# A helical minibinder against a SKP1-like protein

## The starting design

The target was a SKP1-like protein from flowering plants (Mesangiospermae), and the binder was a 67-residue miniprotein with three helices. All structures and effects described here came from computation and interface scoring, with no experiments behind them.

Target sequence: MSNSKTIVLKSSDGETFEVEEAVALQSQTVAHMVEDDCVGDGIPLPNVTSHILTKVIEYCKKHVVVDGDNGSSAELKNWDAEFMKNMDQPTLFHVILAANCLNIKSLLDLACQTVADLITGKTPQEIRTMFNIENDFTPEEEAEILRENQWAFE

Starting binder sequence: SRRERRRERLKVIAAQIYFLAENRAYRRTAKELKALYDVVAKQDSDEALQDLFRQATVAFASMMVNQ

Structure prediction before any mutation:
Amino acid sequence: MSNSKTIVLKSSDGETFEVEEAVALQSQTVAHMVEDDCVGDGIPLPNVTSHILTKVIEYCKKHVVVDGDNGSSAELKNWDAEFMKNMDQPTLFHVILAANCLNIKSLLDLACQTVADLITGKTPQEIRTMFNIENDFTPEEEAEILRENQWAFE
Amino acid sequence: SRRERRRERLKVIAAQIYFLAENRAYRRTAKELKALYDVVAKQDSDEALQDLFRQATVAFASMMVNQ
């Protein structure tokens, strides 16, 4: 029987996740609630579905520090790259929102960097196709918006 | 200082990302996020700039989820 404490997390779609405390405390949001003894029968996460929470917990389990060691830096970087590569776009955006609300800085940084990498070197048309973005403005409308908002671009 | 002026300019760009997202300028929002990242990446140790990039990316993600 493990001597480590566990934390119960409740997803928005009603699933419960029992997670080792060290893993869960990588979330500053969870850490605050634990510090304030506000855990009750589990910490509800009203904006994180079980699918997304599974991804978040997977990341946190890989990055937890045990006895001062969580693996080599190169090994973690390779794992992170594969973790992001296997994630479809809707999942990526939901992970960004979840990492933000759970205040998991390293996961948020990783996911935000993944978005930056996707758009680097892309033309506007390539970005629209990649993200399935509907048409915005005609060139005439775009010029008008730019002119109206010139103060923000200087 | 040059560094302070650059930070203030980047704050304006981040605010513009929110404005463009509200006006359904999705392609422009993605372009501005990339421009912000290109500058922020050159300033790896500047936590204030990293925070700006994170928040702009969160706004972009929220836009994409809610479209």

Helix 3 of the binder lay along a largely hydrophobic surface of the target. Its Phe53 and Thr57 rested on target Cys112, while Phe60, Ala61, Met64 and Val65 gathered around target Phe93. Binder Glu47 and Arg54 formed salt bridges to target Lys105 and Asp109, and helices 1 and 2 reached the target's C-terminal Ala152 and Phe153.

A script chose the swaps, and each variant was built on and compared with the incumbent, the best design so far. Below, residues numbered up to 67 are the binder's and higher numbers are the target's.

## The first turn and the end of helix 3

R27L + R28F was predicted to be harmless but no help. On helix 2, Arg27 had sat against the like-charged target Arg128, and Arg28 had only grazed the surface. The pose shifted and neither hydrophobic replacement found a steady partner, so easing the charge conflict brought no net gain.

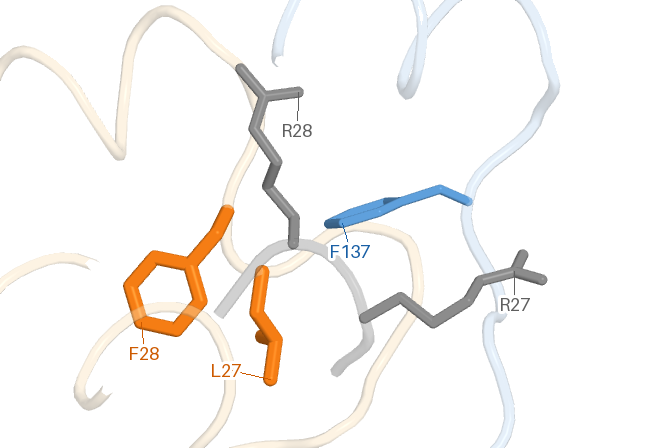
R27L + R28F near target Phe137, with the old binder laid onto the new pose; old side chains are gray, new ones orange and target residues blue. Here and below, any dashes link polar atoms that lie close in one sampled model; the text goes by what most predictions agree on, which may be fewer bonds.

A61L + V65I was predicted to be severely damaging, and the complex could no longer be modelled with confidence. Ala61 had fitted against target Phe93, Ile96 and Leu97, and Val65 against Phe93, His94 and Leu97. Enlarging both probably overfilled a snug patch.

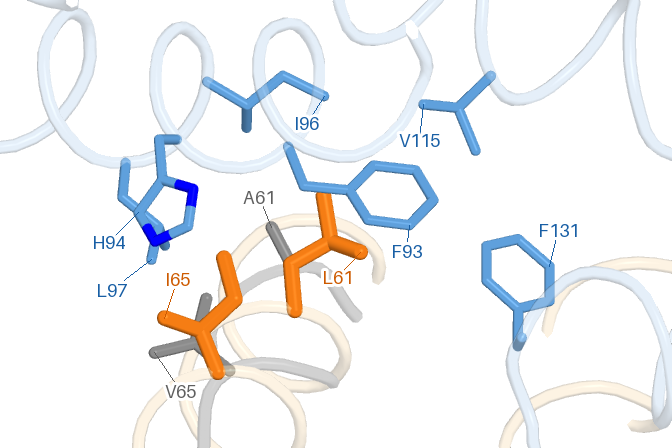
A61L + V65I with target Phe93, His94, Ile96, Leu97, Val115 and Phe131.

F19T + A25N left predicted binding about the same. Position 19 on helix 1 had no steady contact before or after, and Asn25 in the loop only brushed the target Phe137 that alanine had rested on. In a shifted pose, Arg27 took up Phe137 and Arg9 reached Trp151, perhaps compensating.

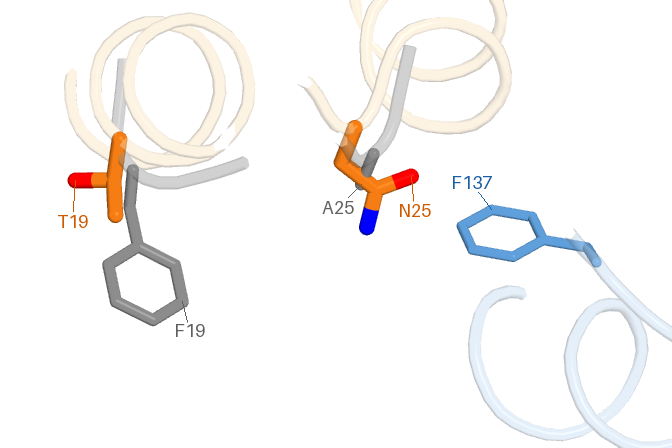
F19T + A25N near target Phe137, with the old binder laid onto the new pose.

## The middle of each helix

Y37E + V58N was predicted to be highly advantageous and became the incumbent. Glu37 on helix 2 gave up the tyrosine's contact with target Ala116, while Asn58 on helix 3 lay against Asn100 as valine had, a polar partner for a polar residue. The binder settled differently, losing the Glu47–Lys105 salt bridge, but Arg9 now hydrogen-bonded to target Gln113 and Lys11 lay on Trp151 and Ala152. The gain may have come from this reseating of helix 1, though neither swap was tested alone.

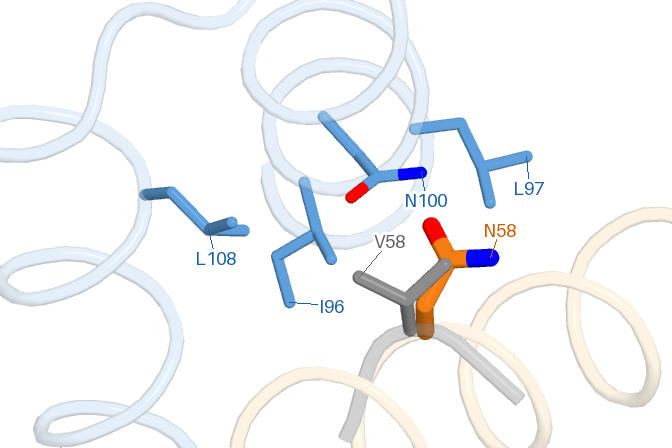
V58N with target Ile96, Leu97, Asn100 and Leu108.

With A15L + E22I, the modelled interface deteriorated sharply. On helix 1, Ala15 had rested on target Phe153, and Glu22 had paired with Arg128 while lying against Asn135 and Phe137. Leu15 found no steady partner, and Ile22, unable to form a salt bridge, only skimmed Asp136 and Phe137. The pose moved and Arg9, Lys11 and Val12 lost contacts, suggesting that the helix as a whole had been dislodged.

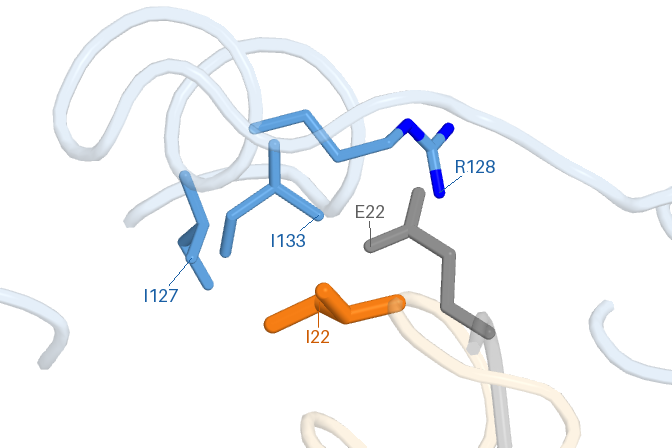
E22I with target Ile127, Arg128 and Ile133, the old binder laid onto the new pose.

E37Y + F53L was superior by the score and took over as the incumbent. The restored Tyr37 now lay against target Trp151, an aromatic partner, where glutamate had held nothing. Phe53 had spread over Cys112, Gln113 and Ala116, whereas Leu53 kept only Cys112. The smaller side chain may have made room for helix 1, where Val12 gained Ile119, Ala14 gained Ala152 and Ile17 gained Trp151. Lys11's contacts and a Tyr18–Arg128 hydrogen bond were lost.

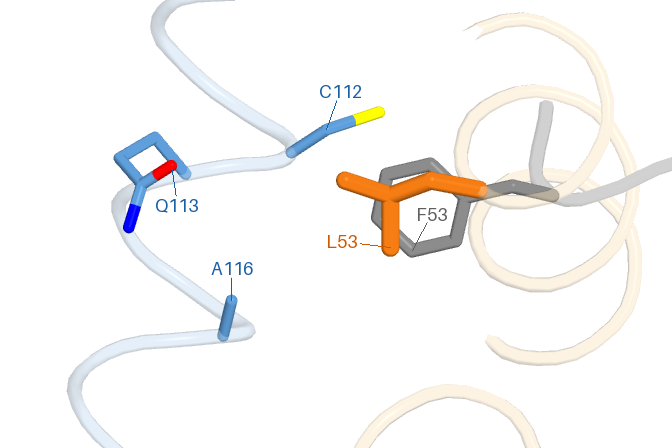
F53L with target Cys112, Gln113 and Ala116.

## Around target Phe93 and the loop at Ile133

E8S + V65T was predicted to be tolerated, without benefit. Ser8 just reached target Thr120, where Glu8 had made no steady contact. Thr65, branched like valine and similar in size, kept Phe93, His94 and Leu97. The Arg27–Glu148 salt bridge disappeared at no evident cost.

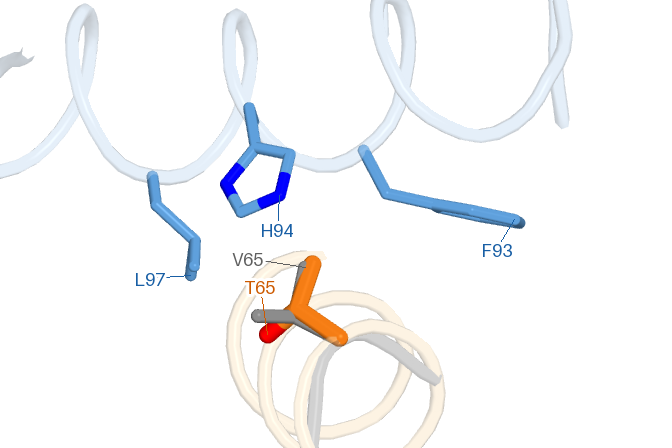
V65T with target Phe93, His94 and Leu97.

F19I + N23H scored level with the incumbent. Phe19 by now lay among target Pro124, Ile127, Arg128 and Ile133; isoleucine kept the hydrophobic contact with Ile127 and Ile133, and Tyr18 picked up Pro124. His23 hydrogen-bonded to the Glu134 backbone, where Asn23 had merely brushed the loop, but Gln67 lost its own bond there.

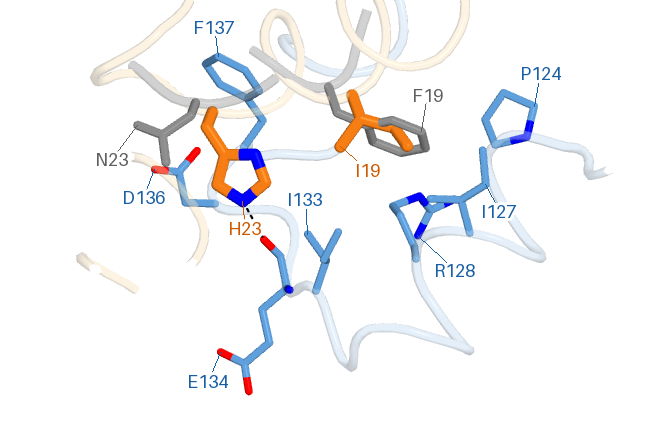
F19I + N23H with target Pro124, Ile127, Arg128, Ile133 and Glu134.

Predicted binding was neither stronger nor weaker with E22Y + N23I. Tyr22 gave up the salt bridge to target Arg128 but escaped the like charge of Glu142, and it hydrogen-bonded to both and to Asn135. Ile23 stayed peripheral, and Met64 lost Ile133. The richer network apparently only replaced what was lost.

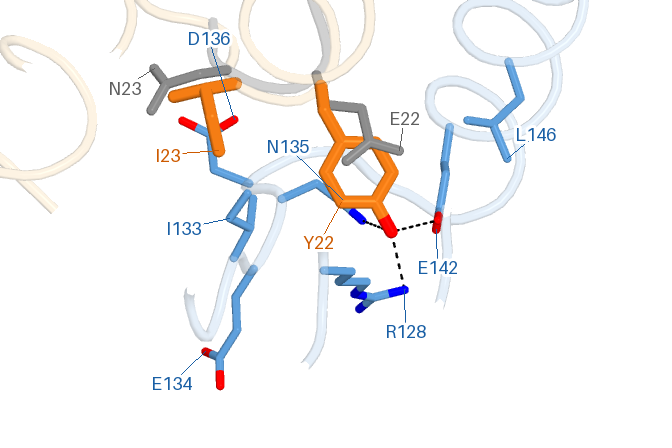
E22Y + N23I with target Arg128, Ile133, Asn135, Glu142 and Leu146.

K34V + M64L was predicted to be very harmful. The long Lys34 side chain on helix 2 had lain on target Trp151, which valine did not reach. Flexible Met64 had spanned Phe93, Phe131 and Ile133, while branched leucine kept only Phe93. The pose shifted and Ile17 also left Trp151, so lost reach at either position could have been responsible.

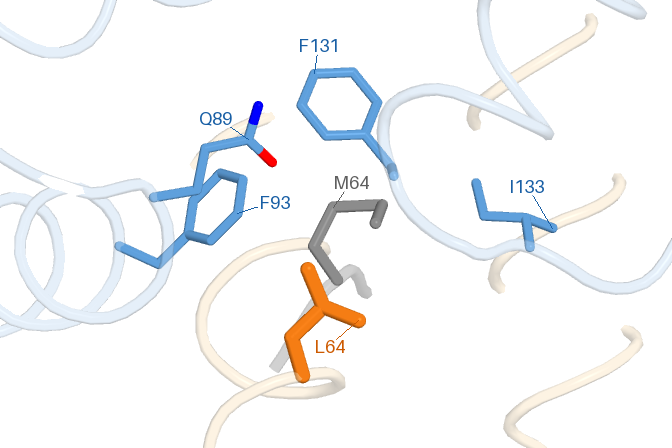
M64L with target Gln89, Phe93, Phe131 and Ile133.

## The flank of helix 3 and the face of helix 1

N58V + S62A made no appreciable difference to the score. Valine sat on target Asn100 as asparagine had, and position 62 remained at the fringe of Leu97. This incumbent apparently did not need a polar residue at 58.

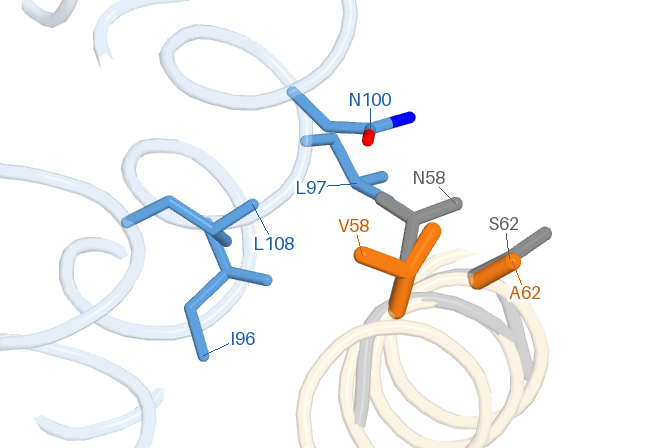
N58V + S62A with target Ile96, Leu97, Asn100 and Leu108.

A15I + M63L was predicted to be neutral. Ile15 exchanged alanine's contact with target Phe153 for Ile119 and Ile127, one hydrophobic surface for another. Leu63 lost only the methionine's faint touch on Ile133.

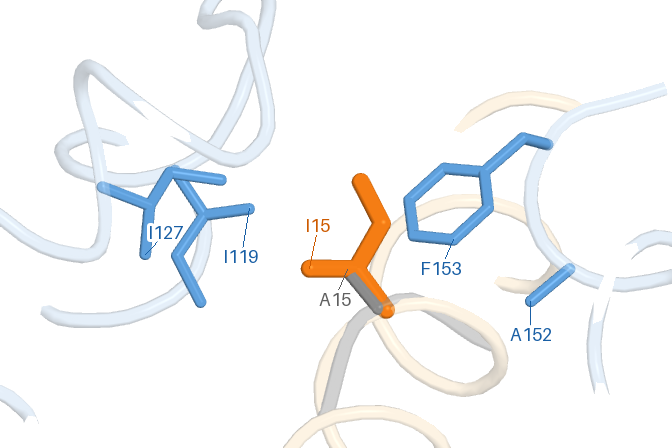
A15I with target Ile119, Ile127, Ala152 and Phe153.

The modelled interface held steady with A15L + F19Y. Leu15 stayed on target Phe153, and Tyr19 kept most of the ring's packing while adding a hydrogen bond to the Pro124 backbone. Leucine could therefore fit at 15, although its earlier failure had involved a different incumbent and a different companion swap.

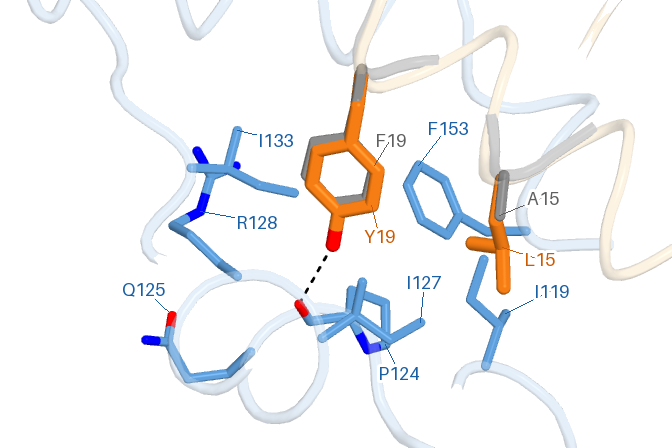
A15L + F19Y with target Pro124, Ile127, Arg128, Ile133 and Phe153.

F19Y + A21K was predicted to be harmless, with no advantage. Tyr19 again bonded to the target's Pro124 backbone. Lys21 lay on Ile145 and hydrogen-bonded to Asn149, both of which alanine had only grazed. Ile17 and Lys34 both left Trp151, however, possibly cancelling the gains.

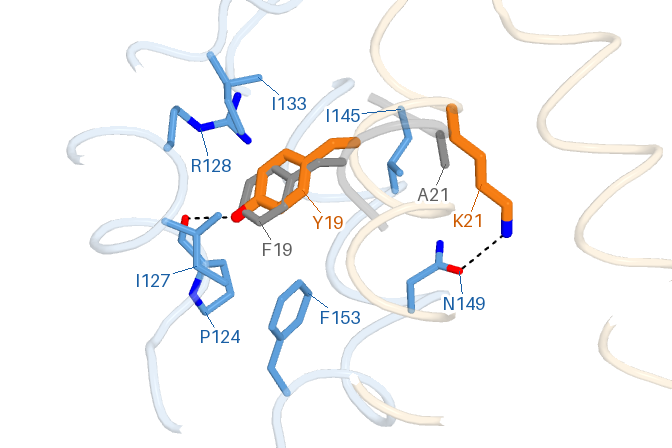
F19Y + A21K with target Pro124, Ile127, Arg128, Ile145, Asn149 and Phe153.

## Near target Arg128, the C-terminal helix and Asn100

F19K + A61F was far inferior by the score, and no reliable pose emerged. Lysine put a positive charge at a mostly hydrophobic site beside target Arg128. Phenylalanine put a large ring where Ala61 had nestled against Phe93, Ile96 and Leu97. Either could have been enough, although the result echoed the earlier enlargement of position 61.

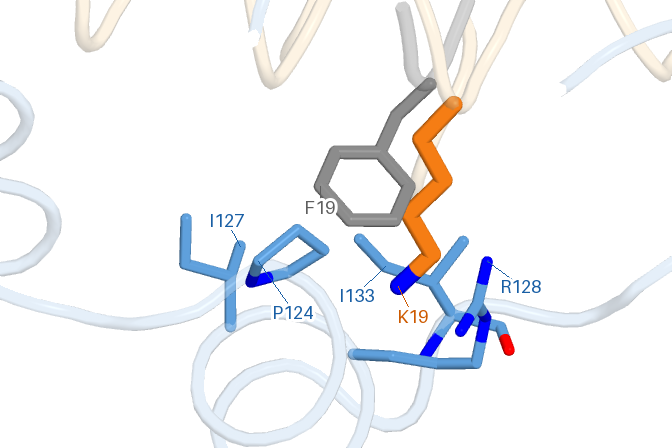
F19K with target Pro124, Ile127, Arg128 and Ile133, the variant laid onto the earlier design's pose.

Predicted binding was much weaker with Y18T + Y37M. Tyr18 had covered target Leu146, Asn149 and Phe153, and the short threonine held none of them. Met37 lay on Val115 and Ala116 instead of Trp151. The binder moved, regaining the Glu47–Lys105 salt bridge but losing the contacts of Arg9 and Val12. Removing both rings probably loosened its hold on the target's C-terminal helix.

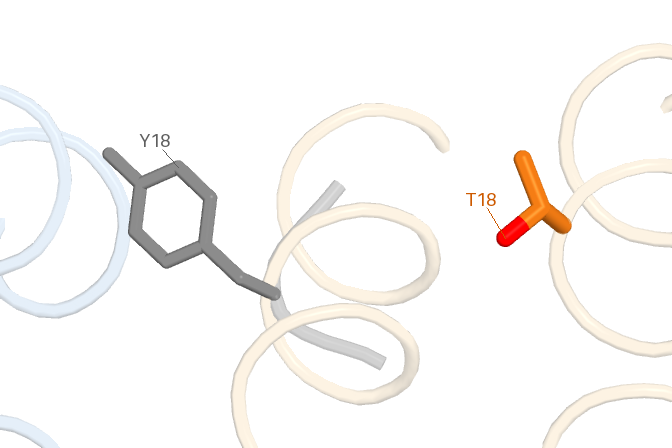
Y18T with the old binder laid onto the new pose and no target residue near enough to be drawn.

A21G + E22S was predicted to be tolerated, with no gain. Position 21 remained marginal, and Ser22 only brushed target Phe137 and Ile145. The Arg128 salt bridge went, but so did the unfavorable approach to Glu142, and the two may have balanced.

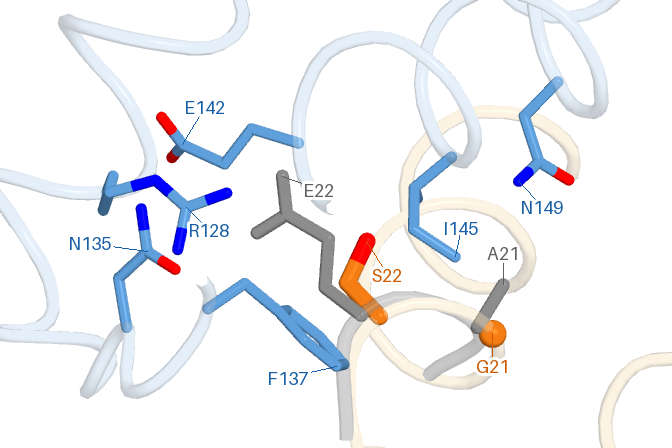
A21G + E22S with target Arg128, Asn135, Phe137, Glu142, Ile145 and Asn149.

L36K + N58V left the modelled interface about as good as before. Position 36 on helix 2 had no steady target contact with either side chain, and Val58 again took asparagine's place on target Asn100.

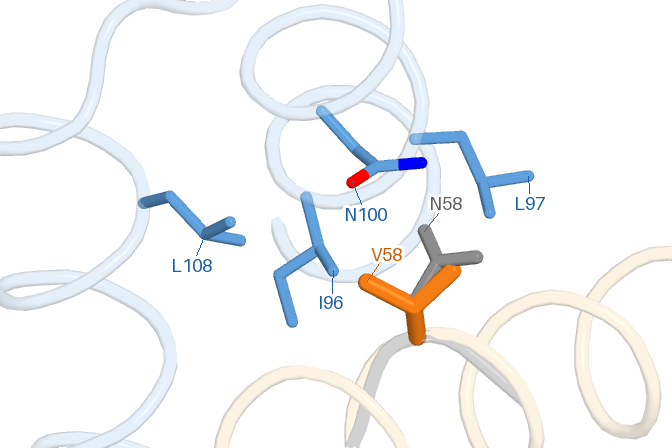
N58V with target Ile96, Leu97, Asn100 and Leu108.

## The final design

The best design was the E37Y + F53L variant, which was far superior to the start by the score and had a confidently predicted interface. Because Tyr37 had been restored, its net changes were F53L + V58N. Both variants that returned position 58 to valine scored about as well, which pointed to Leu53 as the more important difference, although it was never tested alone.

Final binder sequence: SRRERRRERLKVIAAQIYFLAENRAYRRTAKELKALYDVVAKQDSDEALQDLLRQATNAFASMMVNQ

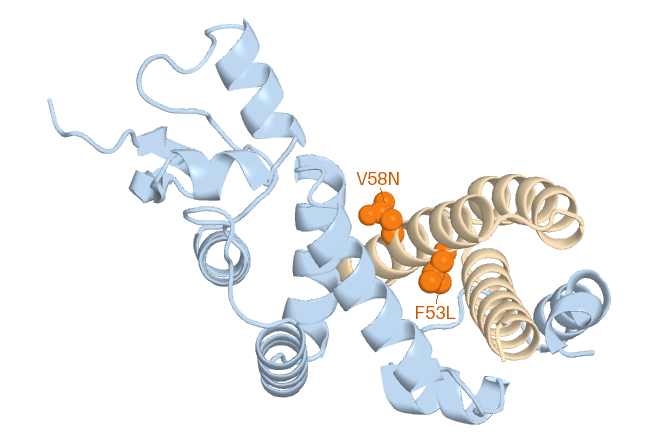
The whole final complex, with the target pale blue, the binder pale orange and side chains that differ from the start as orange spheres.

## What the target wants from a binder

The predictions favored a closely fitted helix 3, with leucine at 53 on target Cys112 and Thr57 beside it. Around target Phe93, they favored Phe60, a small alanine at 61, a long methionine at 64, and valine or threonine at 65. Arg54 supplied a salt bridge to Asp109, and position 58 accepted asparagine or valine.

On the other side, they favored Tyr18 against target Leu146 and Phe153, Lys34 and Tyr37 against Trp151, and an aromatic or aliphatic residue at 19 near Ile127 and Ile133. Val12 on Ala116 and Ile119 and the Arg9–Gln113 hydrogen bond accompanied the better poses. Positions 15, 21, 22 and 23 were fairly permissive, but added contacts there brought no predicted gain.

The predictions argued most consistently against bulk at 61. They also disfavored losing reach at 34 and 64 together, removing both tyrosines at 18 and 37, lysine at 19 and isoleucine at 22. Each of these warnings came from paired swaps, so the blame could not be fixed on a single position.